The surface that this 71-residue minibinder covers on bacterial cyclic pyranopterin monophosphate synthase has three parts: a helix bearing two tyrosines, the largely hydrophobic loop that follows it, and a second helix with a neighbouring strand, where nonpolar and charged side chains mix. Every structure and outcome described here is a prediction, and none rests on a binding measurement.

Target sequence: MLERYALQGAASVGGRAPQAYGKLRAAYDEIVIPERASEAGAAGLTHLSPSGAARMVGVGHKPVIQRQARATARVRMLPETAARVSAASGPKGDVLAVARVAGIMAAKRTPDLIPLCHGIALSQVTVDFAVDVEAGRVTVEATAEANDRTGVEMEAMVAASVAALTVYDMLKAVERGIVIEQIVLLEKSGGRSGHYRRPSPEAGS

Starting binder sequence: DAVTLRELIRRHLGPERHAEFDRRLSELDPRDAIRELIRVVEELIRSPDVTPRQREYLEAILAFLRVLERQ

Predicted complex (target, then binder):
Amino acid sequence: MLERYALQGAASVGGRAPQAYGKLRAAYDEIVIPERASEAGAAGLTHLSPSGAARMVGVGHKPVIQRQARATARVRMLPETAARVSAASGPKGDVLAVARVAGIMAAKRTPDLIPLCHGIALSQVTVDFAVDVEAGRVTVEATAEANDRTGVEMEAMVAASVAALTVYDMLKAVERGIVIEQIVLLEKSGGRSGHYRRPSPEAGS
Amino acid sequence: DAVTLRELIRRHLGPERHAEFDRRLSELDPRDAIRELIRVVEELIRSPDVTPRQREYLEAILAFLRVLERQ
């Protein structure tokens, strides 16, 4: 009969804004924040391990393999648009802050997005940006970590991808021609296949 | 390794203030709940107990919440 018209007036009169509250709950309950400064690379690790019994904290537990992956996305825009991103003065507020949150949330939903990926309990997701105003480029770098039997490269790739899409979404009223040029895996570690690091194009030239 | 925003706030407020904060979030309408979370995140950002890395993330969350508040 006329049921398809009902879908356009779905906003609940007198009710709360369910989407805004849901997004607030997601930020409060789900966003994971690093507890300490990175121990990466530069740390001369202190091997203060006690006997093997001490390494098995939480009686009966077995060691879990730590996995890390790092991915990047590149977003091309006009230099004046990139200047707005750098100045954090755009009409939607802080583009990069919103994109960071979006990437983190997306990583946790990777099995909902990539059908053959299994759920992984991520221990950390970071999303960082570099803005080159003169080149008109925003570069996204996403890192995912977990202790699991499978790698986290897809979680890192999804985080970078959705952060880049969010940069587009926040800026599309200013510049419809923005292009996401690249989404690539930069590095992964852990697991049986060992460490991977993408070769630098500059080193090859 | 890492903790949720909820847990950082719980550590900062202590059990009594955190229980009251959780109650207020569940009872306030969405805009006021967002404002209340903003106020607590601002307090947390100024705390000497957060690391520079944690502060960077909290600032991003704060900016996101302010965008959400304006919706």

The binder's first three helices gather around the tyrosine-bearing helix, its N-terminus pairs with the loop backbone, and its fourth helix spans the loop, the strand and the other helix. Residues below belong to the binder unless marked as the target's. Each mutant is made from, and compared with, the best design so far.

## Mutant 1: positions 5 and 56

Leu5→Tyr enlarges a helix 1 residue lying against target Tyr28 and Ile33, while Glu56→Arg reverses a helix 4 charge paired with target Arg100. The mutant is predicted to bind far more weakly, and no reliable complex emerges. Tyrosine may crowd the hydrophobic site, and arginine probably replaces attraction with repulsion.

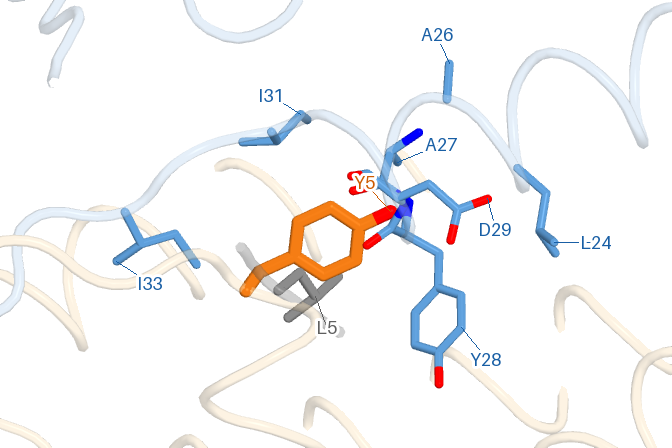
Leu5→Tyr is overlaid on the earlier pose, with the old side chain gray, the new one orange and target residues, including Tyr28 and Ile33, blue. Here and below, any dashes link polar atoms that lie close in one sampled model; the text follows the consensus of the predictions, so the two can differ.

## Mutant 2: positions 29 and 58

Asp29→Val alters a loop residue that only grazes target Arg16, and Leu58→Lys alters a helix 4 residue resting on target Ile33. Predicted affinity is much lower, and the binder's placement becomes uncertain. The cost of burying lysine's charge against isoleucine is a plausible cause, though the two substitutions are not separated.

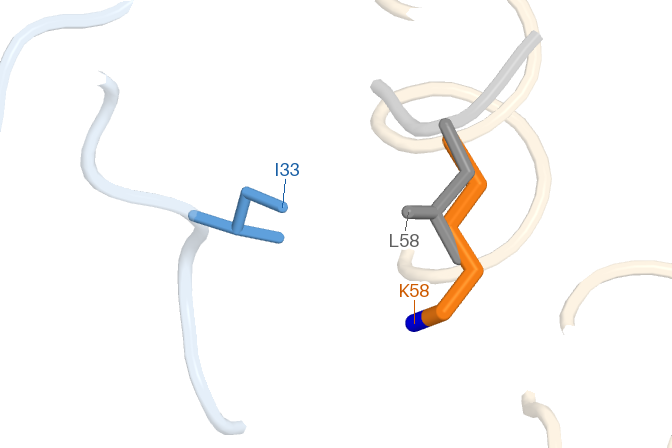
Leu58→Lys is overlaid on the earlier pose beside target Ile33.

## Mutant 3: positions 60 and 61

In helix 4, Ala60→Ser adds a hydroxyl next to target Ala97, and Ile61→Val trims a side chain touching target Ile31 and Ile33. The pair is predicted to improve binding, and this mutant becomes the best design so far.

Ser60 keeps its packing and forms a hydrogen bond to target Arg100. Nearby, Glu56 settles against the same arginine, and Tyr57 gains a hydrogen bond to the backbone of target Val127. Val61 and Leu5 both lose contact with target Ile33, so the polar gains appear to outweigh some lost packing.

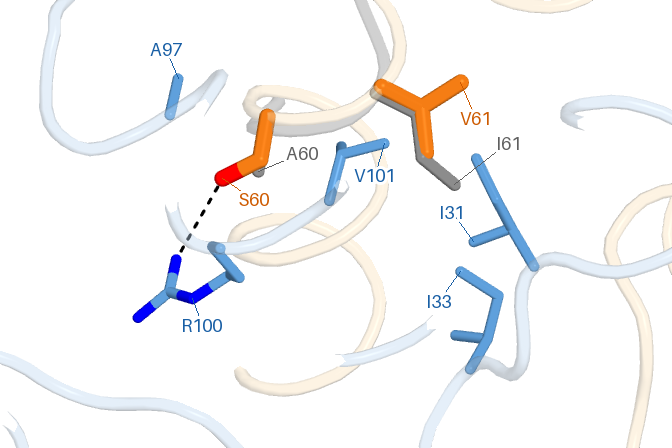
Ala60→Ser and Ile61→Val are shown with target Ile31, Ile33, Ala97 and Arg100.

## Mutant 4: positions 2 and 25

Ala2→Asn changes a residue touching target Val32. Leu25→Ile reshapes a helix 2 residue whose side chain meets target Tyr28 and whose backbone bonds to target Tyr21. This mutant ranks lower. Asn2 adds hydrogen bonds to the backbone of target Ile33, Ser123 and Val125, but Ile25 scarcely reaches the target, and Leu5 also leaves target Tyr28. The new bonds seem not to repay the loss around that ring.

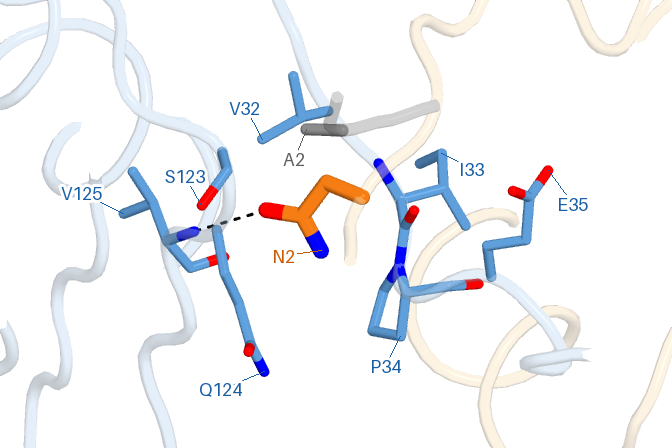
Ala2→Asn is shown near target Val32, Ile33 and Gln124, with the old binder overlaid on the new pose.

## Mutant 5: positions 2 and 5

Ala2→Gly removes the methyl group beside target Val32, and Leu5→Ala shortens a side chain on target Tyr28. Together they are predicted to impair binding severely, leaving no dependable pose. Alanine probably cannot fill leucine's space, and glycine may loosen the N-terminus.

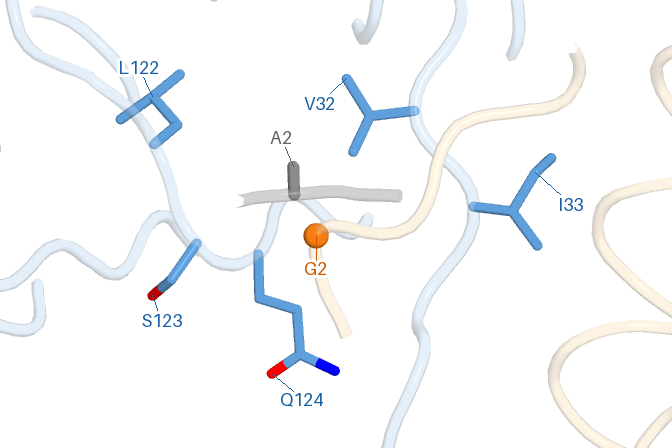
Ala2→Gly is overlaid on the earlier pose near target Val32 and Ile33.

## Mutant 6: positions 25 and 56

Leu25→Met puts a flexible chain where leucine meets target Tyr28, and Glu56→Gln neutralizes the partner of target Arg100. Predicted affinity is far lower. Met25 lies against target Leu24 instead, Gln56 makes only glancing contact, and Leu58 parts from target Ile33. Because glutamine is close to glutamate in size, the lost charge is a likely contributor, alongside the shifted packing.

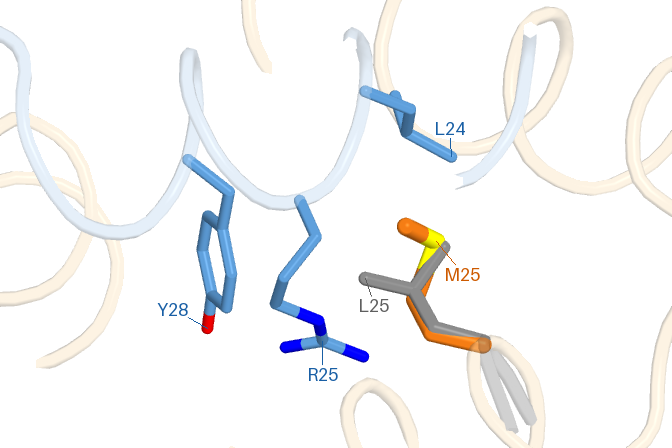
Leu25→Met is shown with target Leu24, Arg25 and Tyr28.

## Mutant 7: positions 6 and 58

Arg6→Phe replaces a helix 1 residue that lies along target Tyr28 and forms a salt bridge with target Asp29. Leu58→Trp adds bulk at target Ile33. The combination is predicted to be highly damaging, and the binder cannot be placed with confidence. Phenylalanine cannot keep the salt bridge, and tryptophan may not fit.

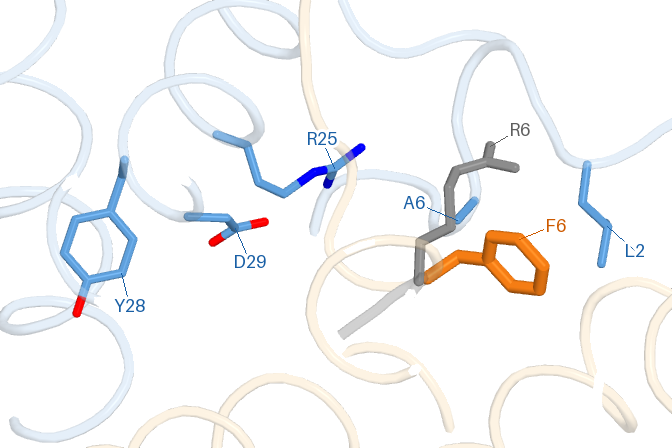
Arg6→Phe is shown with target Arg25, Tyr28 and Asp29.

## Mutant 8: positions 3 and 68

Val3→Gln and Leu68→His make polar two side chains that touch target Glu35 and Lys23, respectively. The mutant is predicted to bind more weakly. Gln3 keeps its backbone bond to target Ile33 but loses the side-chain packing, while His68 still meets the lysine. Thr51 and Arg53 gain contacts with the target loop as Ala2 and Gln54 lose some, so no single cause stands out.

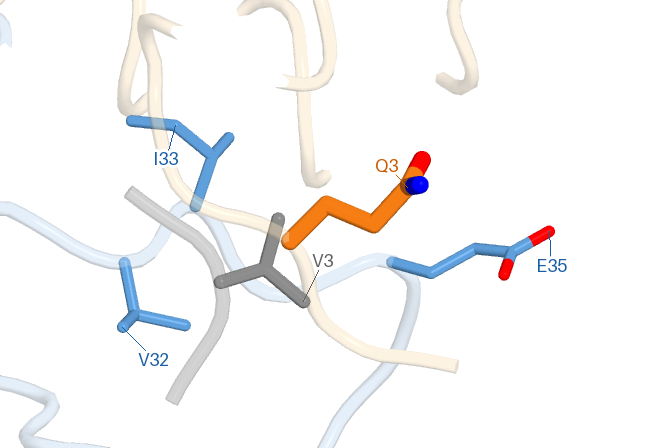
Val3→Gln is shown with target Val32, Ile33 and Glu35.

## Mutant 9: positions 1 and 60

Asp1→Gly strips a residue that only brushes target Ser123, and Ser60→Asp gives a charge to the hydrogen-bond partner of target Arg100. The result ranks lower. Yet Asp60 forms a salt bridge with that arginine, and Gly1 bonds to the backbone of target Glu35. Tyr57 does lose its hydrogen bond to target Asp128, and a further acid near Glu56 may unsettle this polar network.

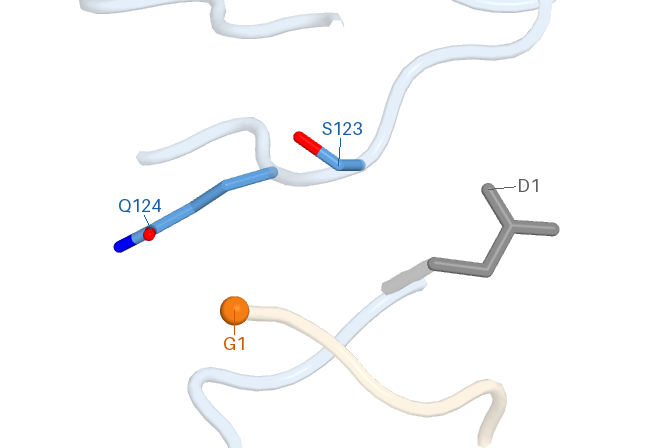
Asp1→Gly is shown near target Ser123 and Gln124, with the old binder overlaid on the new pose.

## Mutant 10: positions 9 and 56

Ile9→Phe enlarges another neighbour of target Tyr28, and Glu56→Pro removes the acid facing target Arg100. These substitutions are predicted to impair binding greatly, and no convincing pose remains. Proline lacks the amide hydrogen that a helix relies on and may distort helix 4, while phenylalanine may crowd the tyrosine.

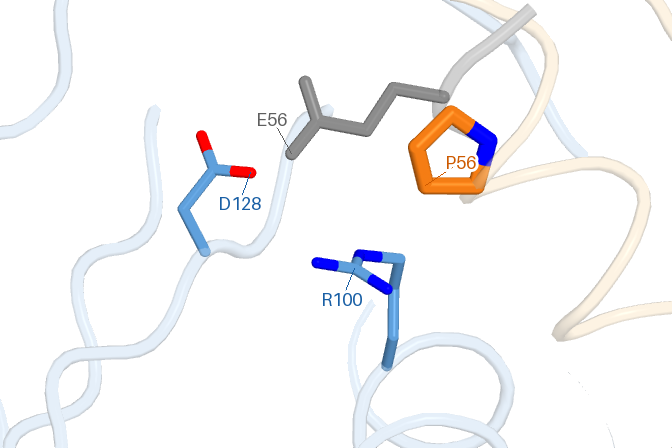
Glu56→Pro is shown with target Arg100 and Asp128.

## Mutant 11: positions 57 and 64

Tyr57→Phe removes the hydroxyl from a residue hydrogen-bonded to target Val127 and Asp128. Phe64→Glu replaces a ring nestled against target Ala27, Val98 and Val101. The mutant ranks far lower, with no well-defined complex. Lost hydrogen bonds and a charge on a nonpolar patch could each account for this.

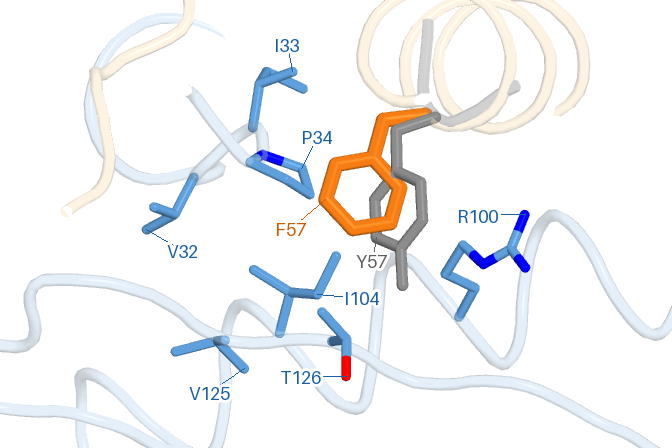
Tyr57→Phe is overlaid on the earlier pose among target Pro34, Arg100, Ile104 and Thr126.

## Mutant 12: positions 4 and 68

Thr4→Asn changes a residue just before helix 1 that lightly touches target Asp29, Ile31 and Val32, and Leu68→Met changes the contact with target Lys23. Predicted binding is much weaker, and the pose is uncertain. These modest contacts do not explain so large an effect, although threonine may help to cap the helix.

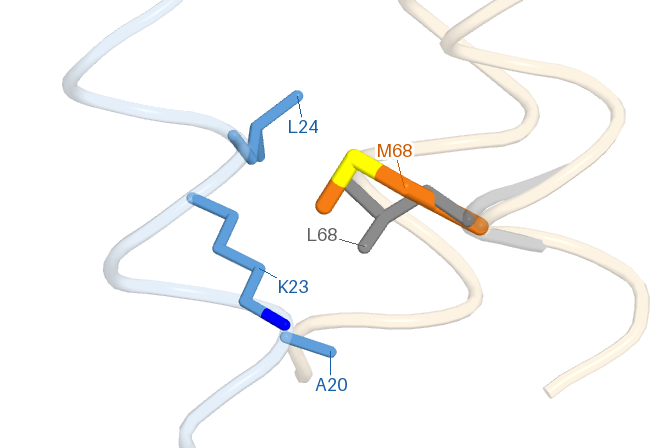
Leu68→Met is overlaid on the earlier pose near target Ala20, Lys23 and Leu24.

## Mutant 13: positions 6 and 68

Arg6→Asn removes the charge paired with target Asp29, and Leu68→Gln puts an amide beside target Lys23. Predicted affinity is lower. Asn6 forms hydrogen bonds to target Tyr28 and Asp29, while Gln68 hardly reaches the lysine. Neutral hydrogen bonds may only partly replace the salt bridge, and the lost packing may add to the cost.

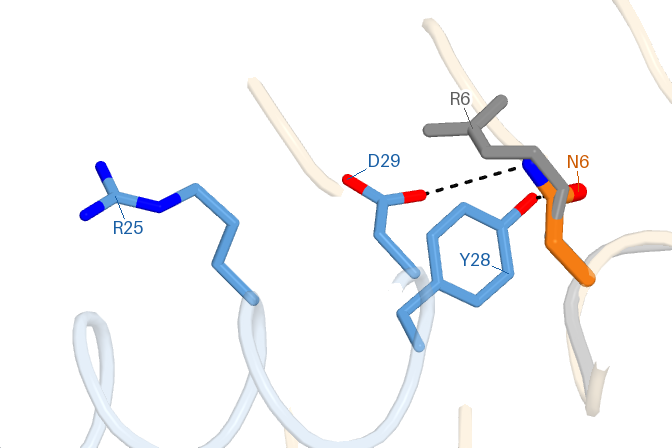
Arg6→Asn is shown with target Arg25, Tyr28 and Asp29.

## Mutant 14: positions 53 and 68

Arg53→Lys exchanges the basic residue that meets target Pro34 and Asp128, and Leu68→Tyr sets a ring by target Lys23. The pair is predicted to be very damaging. Lys53 nevertheless keeps the packing and salt bridge, Tyr68 stays on the lysine, and Arg70 gains a salt bridge to target Asp94. Gln54 loses a hydrogen bond to the backbone of target Pro34, but the contacts leave the size of the drop unexplained.

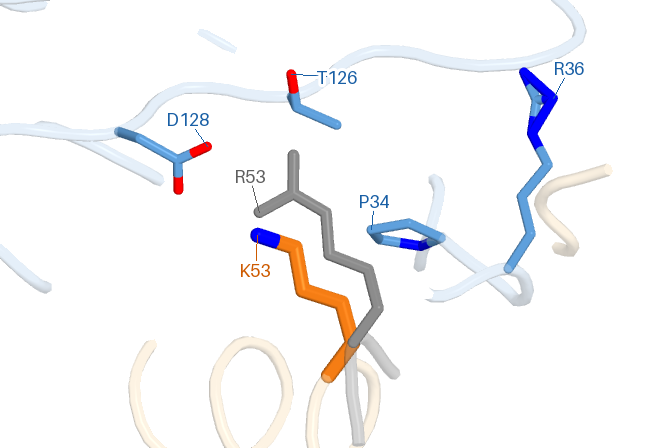
Arg53→Lys is shown with target Pro34, Arg36 and Asp128.

## Mutant 15: positions 26 and 61

Ser26→Asp places an acid at a helix 2 position that only skims target Tyr21, and Val61→Ile restores the original side chain beside target Ile31. This mutant is predicted to bind far more tightly and becomes the best design so far.

Asp26 forms a hydrogen bond to target Tyr21 and a salt bridge with target Arg25, which may also ease that arginine's repulsion of Arg6. Ile61 and Leu5 regain target Ile33, although Tyr57 loses it. Better charge pairing and fuller packing may both contribute, in unknown shares.

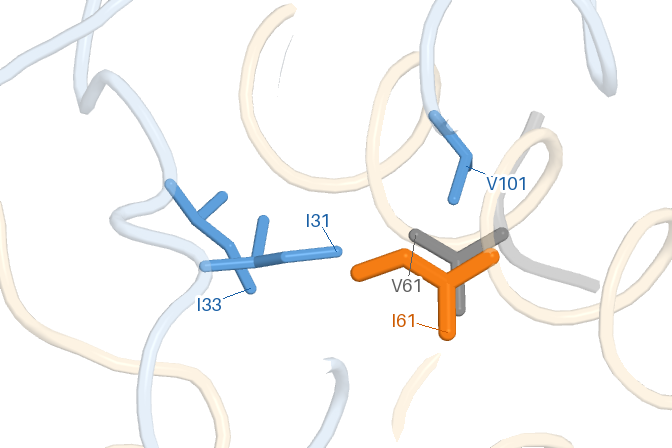
Val61→Ile is shown with target Ile31, Ile33 and Val101.

## Mutant 16: positions 6 and 60

Arg6→Phe again removes the partner of target Asp29, now with Ser60→His, which enlarges the residue next to target Ala97 and Arg100. The mutant ranks much lower and lacks a trustworthy pose. Every replacement of Arg6 has accompanied a decline, suggesting that its salt bridge matters, but histidine may also be too bulky.

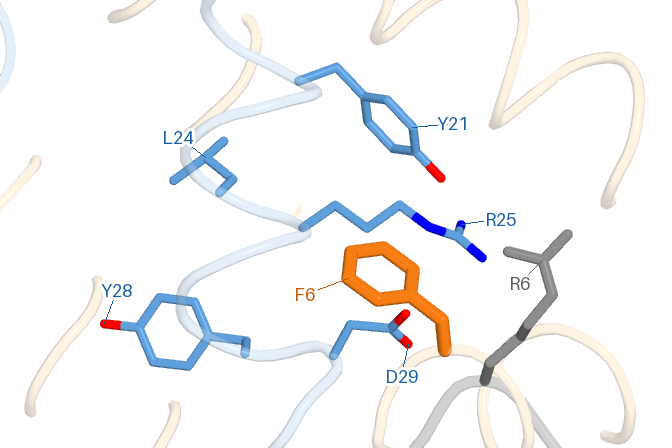
Arg6→Phe is shown with target Tyr21, Arg25, Tyr28 and Asp29.

## Mutant 17: positions 18 and 60

His18→Phe replaces a helix 2 residue hydrogen-bonded to target Tyr28, and Ser60→Asp replaces one bonded to target Arg100. The substitutions are predicted to impair binding sharply. Phe18 makes little contact, and Leu25 and Pro30 lose interactions with target Tyr21, suggesting a looser hold on that helix. Asp60 again forms its salt bridge in a lower-ranking mutant, so an added ion pair is no guarantee of gain.

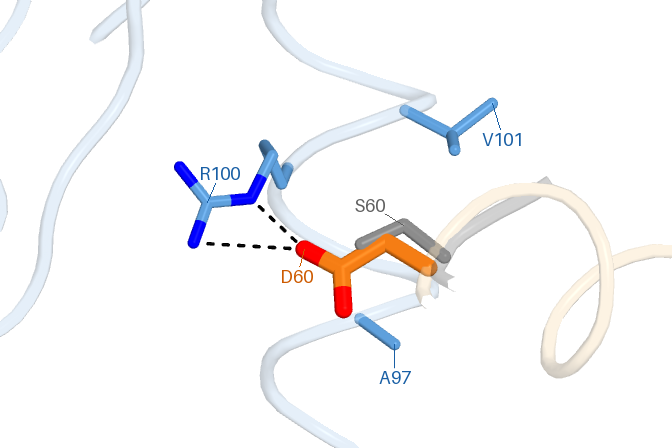
Ser60→Asp is shown with target Ala97, Arg100 and Val101.

## Mutant 18: positions 5 and 56

Leu5→Glu brings a charge between target Tyr28 and Ile33, and Glu56→Asp shortens the acid that reaches target Arg100. Predicted affinity is far lower, with no credible complex. Glutamate probably suits the nonpolar site poorly, and aspartate may fall short of the arginine.

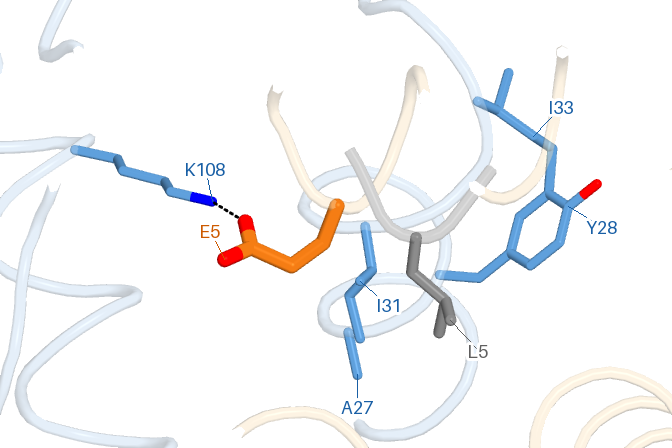
Leu5→Glu is overlaid on the earlier pose near target Tyr28, Ile31 and Ile33.

## What the target favors

The best design overall is mutant 15, which has a confidently modelled interface and is predicted to bind far more tightly than the starting binder. It differs only by Ser26→Asp and Ala60→Ser, since position 61 has returned to isoleucine.

Final sequence: DAVTLRELIRRHLGPERHAEFDRRLDELDPRDAIRELIRVVEELIRSPDVTPRQREYLESILAFLRVLERQ

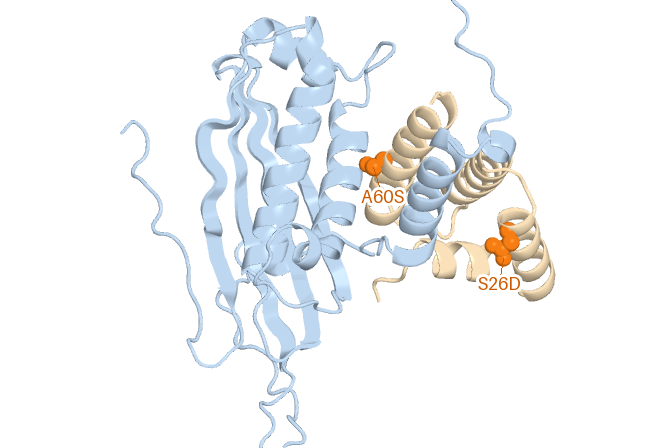
The final complex has the target in pale blue and the binder in pale orange, with Asp26 and Ser60 as orange spheres.

The predictions favor a closely fitted hydrophobic centre: Leu5, Ile9, Phe21, Leu25 and Leu37 around target Tyr28, and Leu5, Leu58 and Ile61 on target Ile33. Phe64 and Leu68 extend this nonpolar surface onto the target's helices.

Around that centre they favor matched polar groups. Acids at positions 26 and 56 face target Arg25 and Arg100, and arginines at 6 and 53 face target Asp29 and Asp128. Hydrogen bonds link His18 to target Tyr28, Tyr57 to the target strand, and the small, neutral Ser60 to target Arg100.

Because the substitutions come in pairs, each single-position preference is an inference. Taken together, the predictions argue against charging, enlarging or sharply shrinking the central hydrophobic residues, removing established salt bridges, putting proline in helix 4, or trading packing around target Tyr28 for hydrogen bonds at the edge.